# Redesigning a three-helix contact surface against 4a-hydroxytetrahydrobiopterin dehydratase

The target is 4a-hydroxytetrahydrobiopterin dehydratase from Candidatus Kaiserbacteria, possibly one domain of the full protein.

Target sequence: MKNDWIEVDNTLQKTFALSDFKEALAFTNMVGEIAERLQHHPDICIKDFNKVSIATSTHEEGNIITTKDRDLVDAIDNLNIS

Starting binder design: DERRRVERWLRRARRRLGREASPEEIEEIARTPEGRKFLRYARLALRAQTFGEARATVTFMQEVFPDLWRRFIAD

Modelled complex:
Amino acid sequence: MKNDWIEVDNTLQKTFALSDFKEALAFTNMVGEIAERLQHHPDICIKDFNKVSIATSTHEEGNIITTKDRDLVDAIDNLNIS
Amino acid sequence: DERRRVERWLRRARRRLGREASPEEIEEIARTPEGRKFLRYARLALRAQTFGEARATVTFMQEVFPDLWRRFIAD
């Protein structure tokens, strides 16, 4: 797991800042494809037109952080957006 | 169709990054932060583990780097 992810209420969370709304949407689609490959889906929210907030936990384990969340975070960090 | 178009673009990117583009052309693109970012995403698209990830990366590149995309990848 790379830096800038924080643990809040048994979720891993990070906000990415893109240049504009179009880039935020494109980044969201890239995250979506990773989530589909891993079959583990985060909450994704676009805020303030260019911010993408991602939060992940494992609901089937009682809303805790598992290796599924850590694998997802690592794959997203490998995109090297910010 | 879309799949064939994306696959054609990926093959072209592979050729350009692998052996076709001169070192001088790559250095010129890499002189700017935008160009370095473009090259990084091109390499990510080529290393994507699924077609969907590659397509999403290509779409991102087309939207974020339209001039570099046209010059370096598009036919």

Every structure and every binding outcome described here was computed by a structure prediction model, and none was measured.

## Q49W/A56Q

The first variant changed the starting design, which served as the working design, at Q49 in the loop before helix 4 and at A56 within that helix. The pair was predicted to bind worse, so neither mutation was kept. In the working design, Q49 lay against the target's R37 and A56 against its M30. The model gave no settled placement for W49 or Q56. Both replacements are larger than the originals, and crowding is one possible reason for the drop.

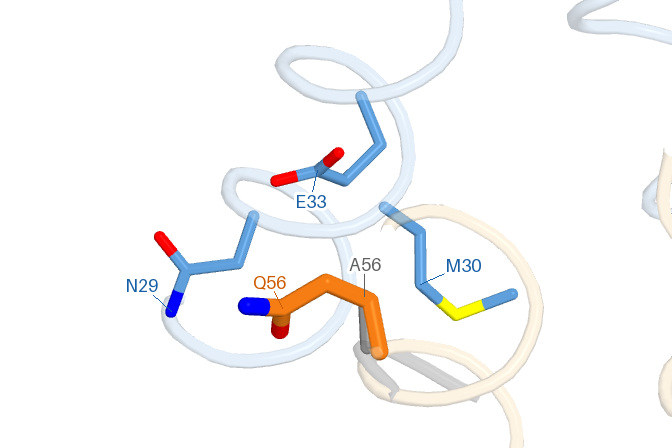
Binder mutation A56Q near target residues N29, M30 and E33, with the old side chain in gray, the new one in orange and the target in blue. The close-ups each come from a single predicted structure, whose polar contacts are dashed; the text counts only contacts that most of the models share.

## R40H/E53R

This variant altered R40 on helix 3 and E53 on helix 4. It came out far behind in the prediction, and the working design stayed as it was. R40 had hydrogen-bonded to the backbone of the target's L79 and N80, while E53 had formed a salt bridge with the target's R37 and touched E33 and I34. Neither new side chain was placed reliably. E53R set a positive charge where a negative one had faced R37, so repulsion probably contributed.

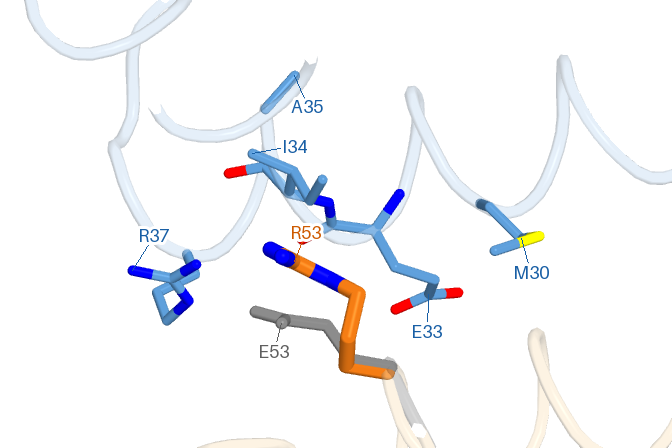
Binder mutation E53R, laid onto the earlier design's pose, near target residues M30, E33, I34, A35 and R37.

## A56Y/F60I

Here two helix 4 residues changed together: A56 became tyrosine and F60 became isoleucine. The variant was predicted to be strongly damaging and was set aside. A56 had rested on the target's M30, and F60 on A26 and M30, all on one target helix. The new contacts could not be read with confidence. Tyrosine is much larger than alanine, so a lack of room at position 56 is a reasonable suspicion, though F60I may also have mattered.

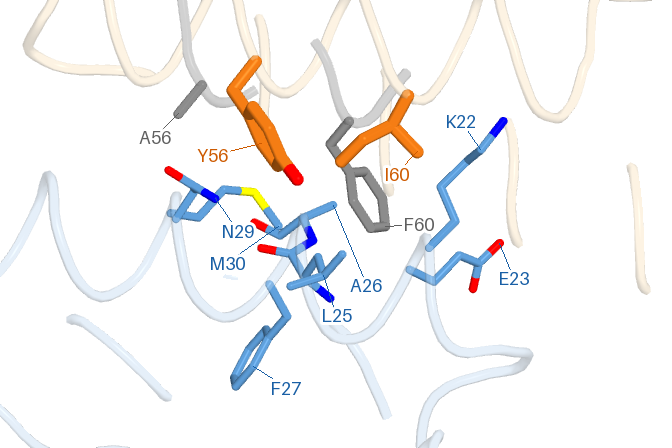
Binder mutations A56Y and F60I near target residues K22, E23, L25, A26, F27, N29 and M30.

## E53N/A56V/F60Y

Three helix 4 mutations were combined in this variant. The prediction put it far behind the working design, which was left unchanged. The positions had engaged the target's R37, E33 and I34 (E53), M30 (A56), and A26 and M30 (F60), but the model offered no dependable view of their replacements. Asparagine has no charge with which to keep E53's salt bridge to R37, a likely part of the loss. The separate effects of A56V and F60Y remained hidden.

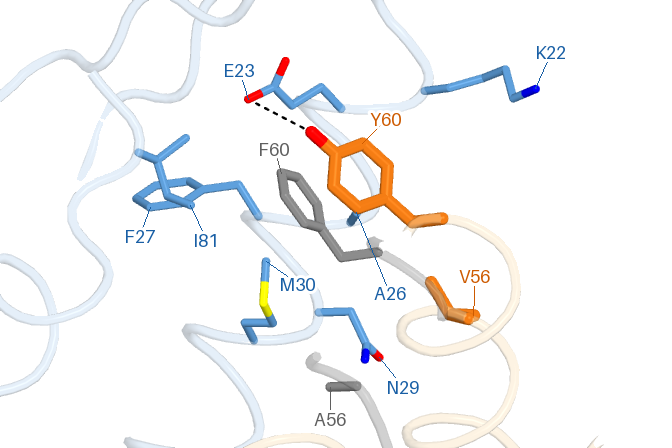
Binder mutations A56V and F60Y near target residues K22, E23, A26, F27, N29, M30 and I81.

## T50D/E63W

One mutation fell in the loop before helix 4 and the other farther along that helix. Together they were predicted to bind worse, and the working design did not change. T50 had touched the target's R37, and E63 had lain against K22. Neither D50 nor W63 was confidently placed. On charge alone, an aspartate near R37 might have been expected to help, so the contacts do not explain the result.

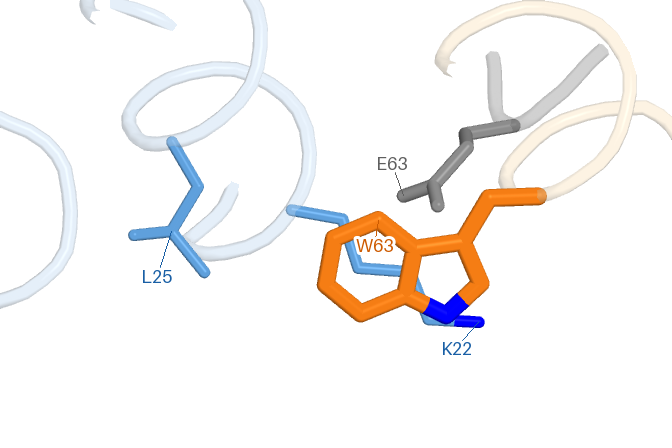
Binder mutation E63W near target residues K22 and L25.

## G52P/V64I

G52 sits near the start of helix 4, and V64 lies farther along it. Changing both was predicted to be damaging, so the working design kept its glycine and valine. G52 had made only slight contact with the target's E33, whereas V64 had rested against E23. The new arrangement was too uncertain to interpret. Proline is rigid and may have disturbed the helix, but the paired change leaves that open.

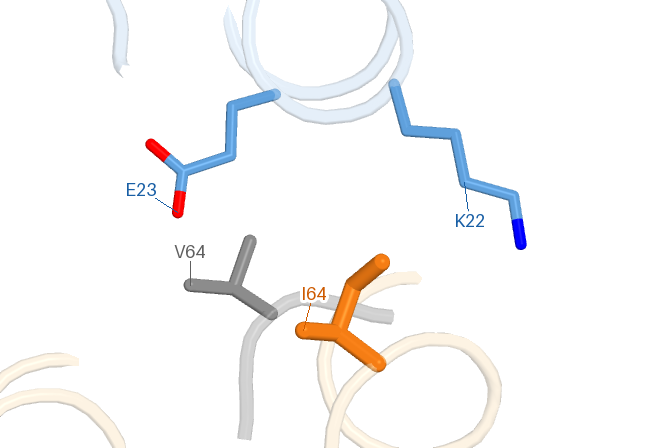
Binder mutation V64I near target residues K22 and E23.

## D1S/E63I

This variant paired a change at the binder's first residue with one on helix 4. It was predicted to bind better, and both mutations entered the working design. Residue 1 had no steady contact with the target before or after. At position 63, glutamate had lain against the target's K22, while isoleucine rested against E23. Removing a negative charge close to E23 may have helped, although D1S was not tested separately.

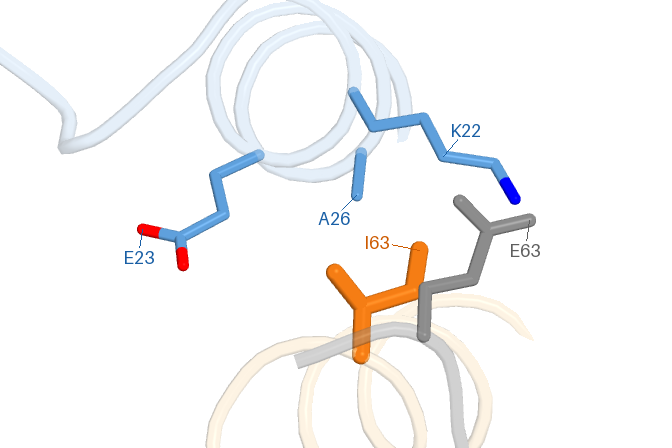
Binder mutation E63I near target residues K22, E23 and A26.

## E53K/F60Y/V64T

Three positions on helix 4 changed at once. The variant was predicted to bind far worse, and the working design was retained. Before the change, E53 held its salt bridge with the target's R37, F60 nestled among A26, F27, M30 and I81, and V64 touched E23. No trustworthy contacts emerged for the replacements. Lysine and the target's R37 are both positively charged, so repulsion at position 53 is a plausible contributor.

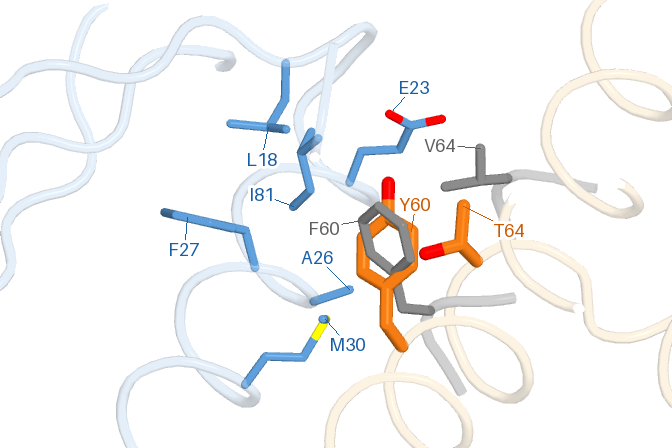
Binder mutations F60Y and V64T near target residues L18, E23, A26, F27, M30 and I81.

## Q49W/T50I/G52T

These mutations clustered in the loop before helix 4 and the helix's opening stretch. The prediction judged the combination strongly damaging, and none of it was carried forward. Q49 and T50 had both rested against the target's R37, with G52 grazing E33. The replacements had no reliable placement. Tryptophan and isoleucine are more hydrophobic than the residues they replaced, perhaps a poor match for charged R37, but the three effects cannot be separated.

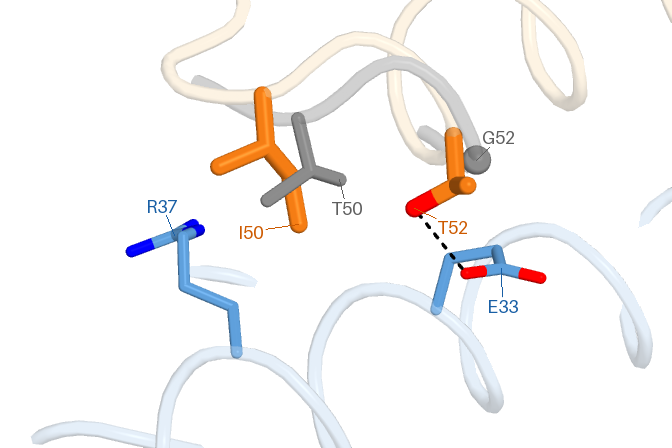
Binder mutations T50I and G52T near target residues E33 and R37.

## K37R/A56V

This variant joined a helix 3 mutation to one on helix 4. It finished far behind in the prediction, so the working design kept K37 and A56. The binder's new R37 made slight contacts with the target's E23, N80 and I81, where K37 had grazed S82. V56 kept A56's contacts with N29 and M30 and added E33. Elsewhere, however, E53 lost contact with I34 and F60 with F27. The bulkier valine may have pushed these neighbors away.

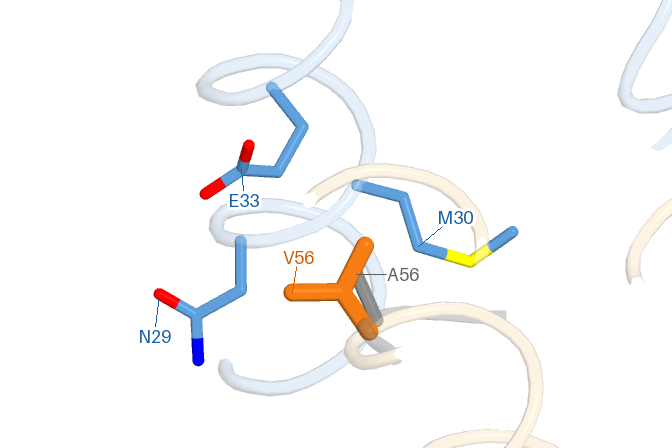
Binder mutation A56V near target residues N29, M30 and E33.

## R40N/T50A

The next pair changed R40 on helix 3 and T50 in the loop. It was predicted to bind worse, and the working design was unchanged. R40 had hydrogen-bonded to the backbone of the target's L79 and N80, but N40 had no steady contact. A50 kept only a faint touch on the target's R37. Asparagine's shorter side chain probably explains the lost reach at position 40, although T50A may have shared in the poorer outcome.

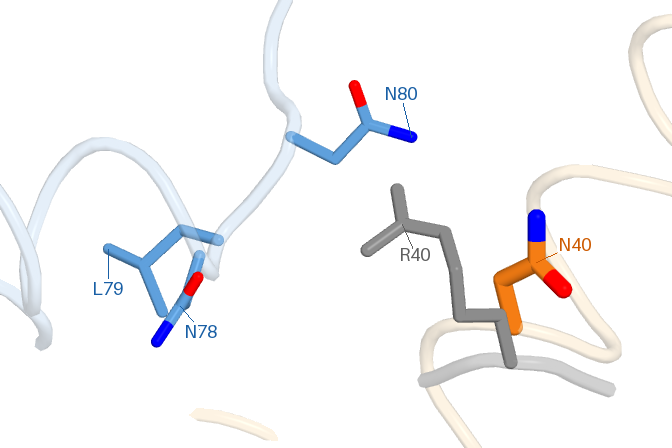
Binder mutation R40N near target residues N78, L79 and N80.

## I26L/F60A

I26 lies on helix 2 and F60 on helix 4. Changing both was predicted to be advantageous by a wide margin, and both mutations joined the working design. Residue 26 had no steady target contact in either form. F60 had touched the target's A26, F27, M30 and I81, whereas A60 only grazed A26 and M30. Meanwhile, K37 gained a salt bridge with the target's E23, Y41 exchanged a hydrogen bond to L79's backbone for one to E23, and L44 met L79. R40 lost its hydrogen bond to L79's backbone and its contact with N80. Removing the bulky ring may have made room for this rearrangement, though I26L was never isolated.

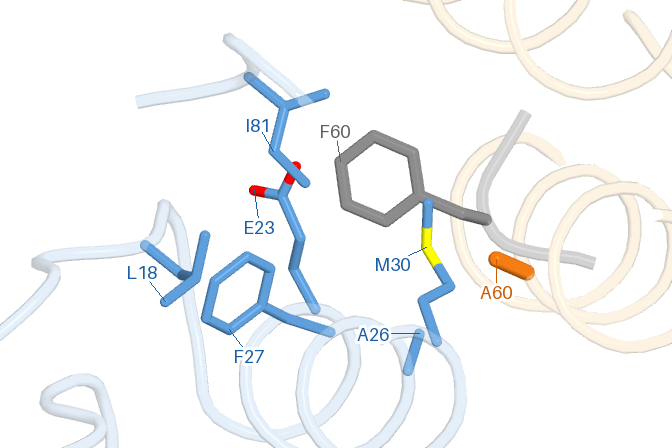
Binder mutation F60A near target residues L18, E23, A26, F27, M30 and I81.

## T57A/V64L

Both mutations lay on helix 4. The variant was predicted to be tolerated, with essentially no change in binding, and the working design stayed the same. T57 had rested on the target's M30, which the smaller A57 only brushed. L64 kept V64's contact with E23 and added K22, while L44 gained I81. These gains and the loss may have offset one another.

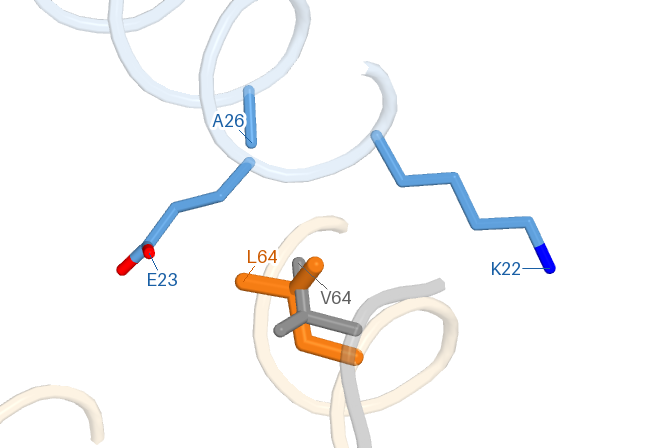
Binder mutation V64L near target residues K22, E23 and A26.

## L17A/E20D

This pair changed L17 on helix 1 and E20 in the loop after it. It came out behind in the prediction and was not adopted. Neither position had a steady target contact before or after, so the interface offers no explanation. An effect on the binder's own fold is possible but was not shown.

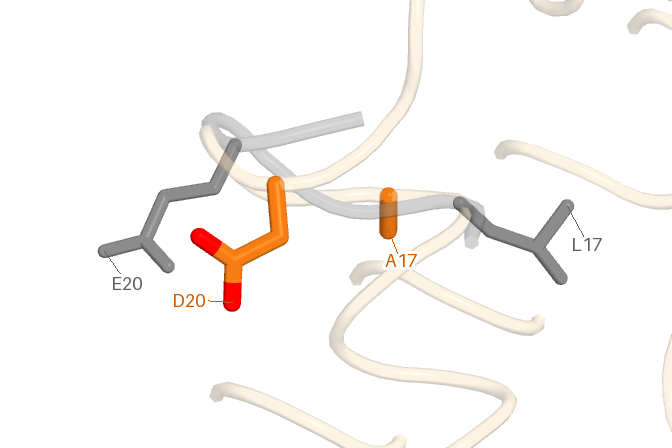
Binder mutations L17A and E20D, with no target residue close enough to be drawn.

## R40F/G52E

Helix 3 and the start of helix 4 each received one mutation. The result was predicted to be far worse, leaving the working design as it was. By this point, R40 only grazed the target's N80, and G52 only grazed E33. The model could not place either new side chain with confidence. G52E brought a negative charge toward negatively charged E33, so repulsion may have played a part alongside any effect of R40F.

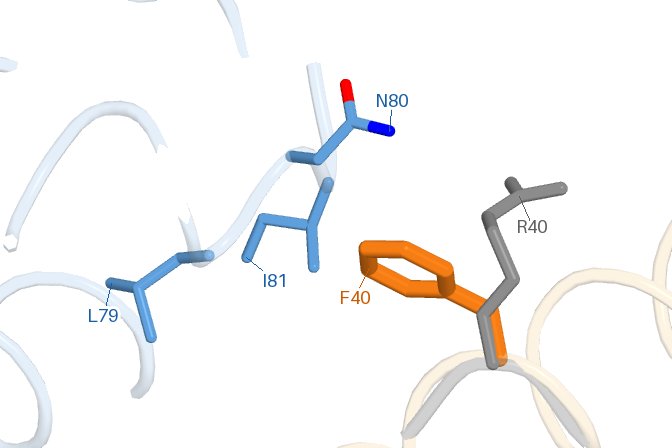
Binder mutation R40F, laid onto the earlier design's pose, near target residues L79, N80 and I81.

## Y41W/E53W

Tryptophan replaced Y41 on helix 3 and E53 on helix 4. This variant was predicted to be severely damaging, and neither change was retained. Y41 had hydrogen-bonded to the target's E23 and rested on M30 and I81, while E53 had paired with R37. The new contacts were unresolved. Neutral tryptophan cannot replace E53's salt bridge, a probable contributor, but the cost of Y41W alone is unknown.

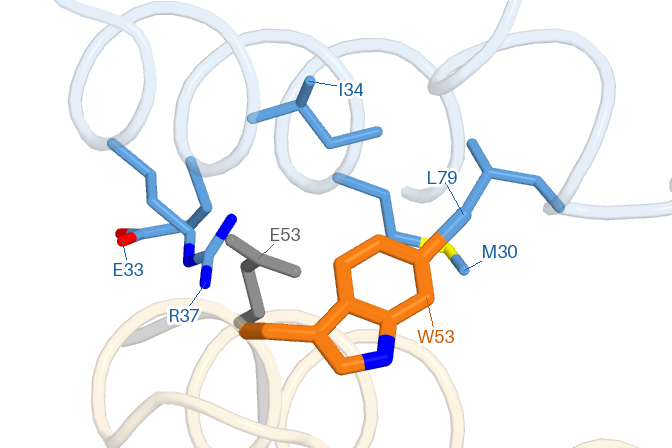
Binder mutation E53W near target residues M30, E33, I34, R37 and L79.

## L44F/I63A

This variant enlarged a helix 3 side chain and trimmed one on helix 4. It was predicted to bind worse, so L44 and I63 remained in the working design. F44 kept L44's contact with the target's L79 and added M30 and I34. A63 still touched K22, and R40 regained contact with N80. The listed contacts therefore do not explain the decline.

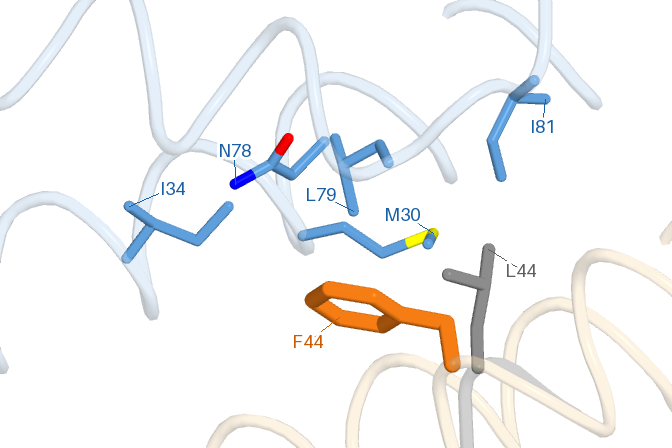
Binder mutation L44F near target residues M30, I34, N78, L79 and I81.

## R40K/L44A/V64L

Two helix 3 mutations were joined by one on helix 4. The combination came out ahead in the prediction, and all three became part of the working design. K40 lightly touched the target's L79, N80, I81 and S82, and A44 grazed L79 and I81. L64 met both K22 and E23, where V64 had met only E23. R47 gained a hydrogen bond to N78's backbone, while R55 lost its salt bridge with E33 and I63 its contact with K22. Leucine's greater size probably aided the added contact with K22, but the overall gain belongs to the combination.

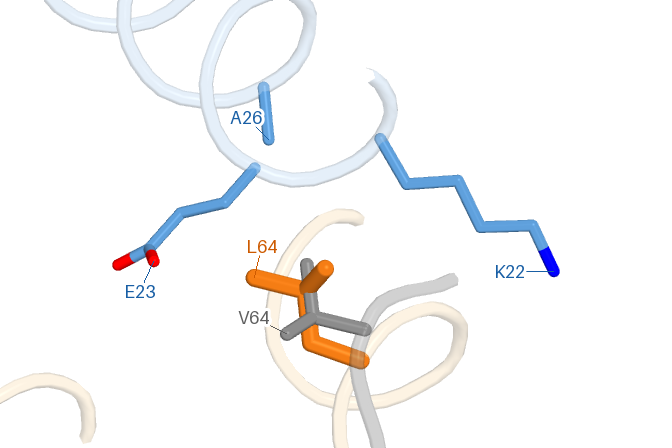
Binder mutation V64L near target residues K22, E23 and A26.

## The best design

The last working design was the best overall, predicted to bind far better than the start. It carried D1S, I26L, R40K, L44A, F60A, E63I and V64L.

Final binder design: SERRRVERWLRRARRRLGREASPEELEEIARTPEGRKFLKYARAALRAQTFGEARATVTAMQILFPDLWRRFIAD

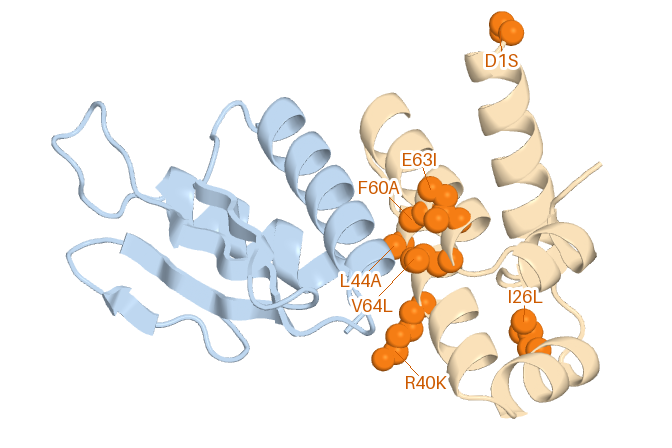
The whole final complex, with the target in pale blue, the binder in pale orange and the side chains that differ from the start as orange spheres.

## What this target wants from a binder

The predictions favor a binder that matches the target's charges and keeps its side chains modest where the helices meet. Position 53 gives the most consistent lesson: glutamate pairs with the target's R37, and every variant that replaced it fared far worse, though always alongside other mutations. Nearby, Q49 and T50 also contact R37, and no tested replacement at either position improved the prediction.

On helix 3, K37 and Y41 both engage the target's E23, through a salt bridge and a hydrogen bond respectively, and both reach I81. A positive charge and a tyrosine are therefore sensible choices there. R47 adds a hydrogen bond to N78's backbone. At position 40, lysine appeared in a better combination, while histidine, asparagine and phenylalanine appeared in worse ones.

On helix 4, small residues look favorable facing M30. A56 outperformed every variant carrying a larger residue there, and F60A belonged to a greatly improved pair. T57 also touches M30, and its change to alanine came with no clear gain or loss. Leucine at position 64 reaches K22 and E23, but its own benefit is unproven, since it was neutral in one combination and favorable in another. Isoleucine at position 63 is similarly promising but not isolated.

The predictions advise against losing the negative charge at position 53, adding bulk at position 56 or replacing G52. They also caution against counting contacts alone: F60A improved the prediction while giving up contacts of its own, and L44F gained contacts in a variant that fared worse.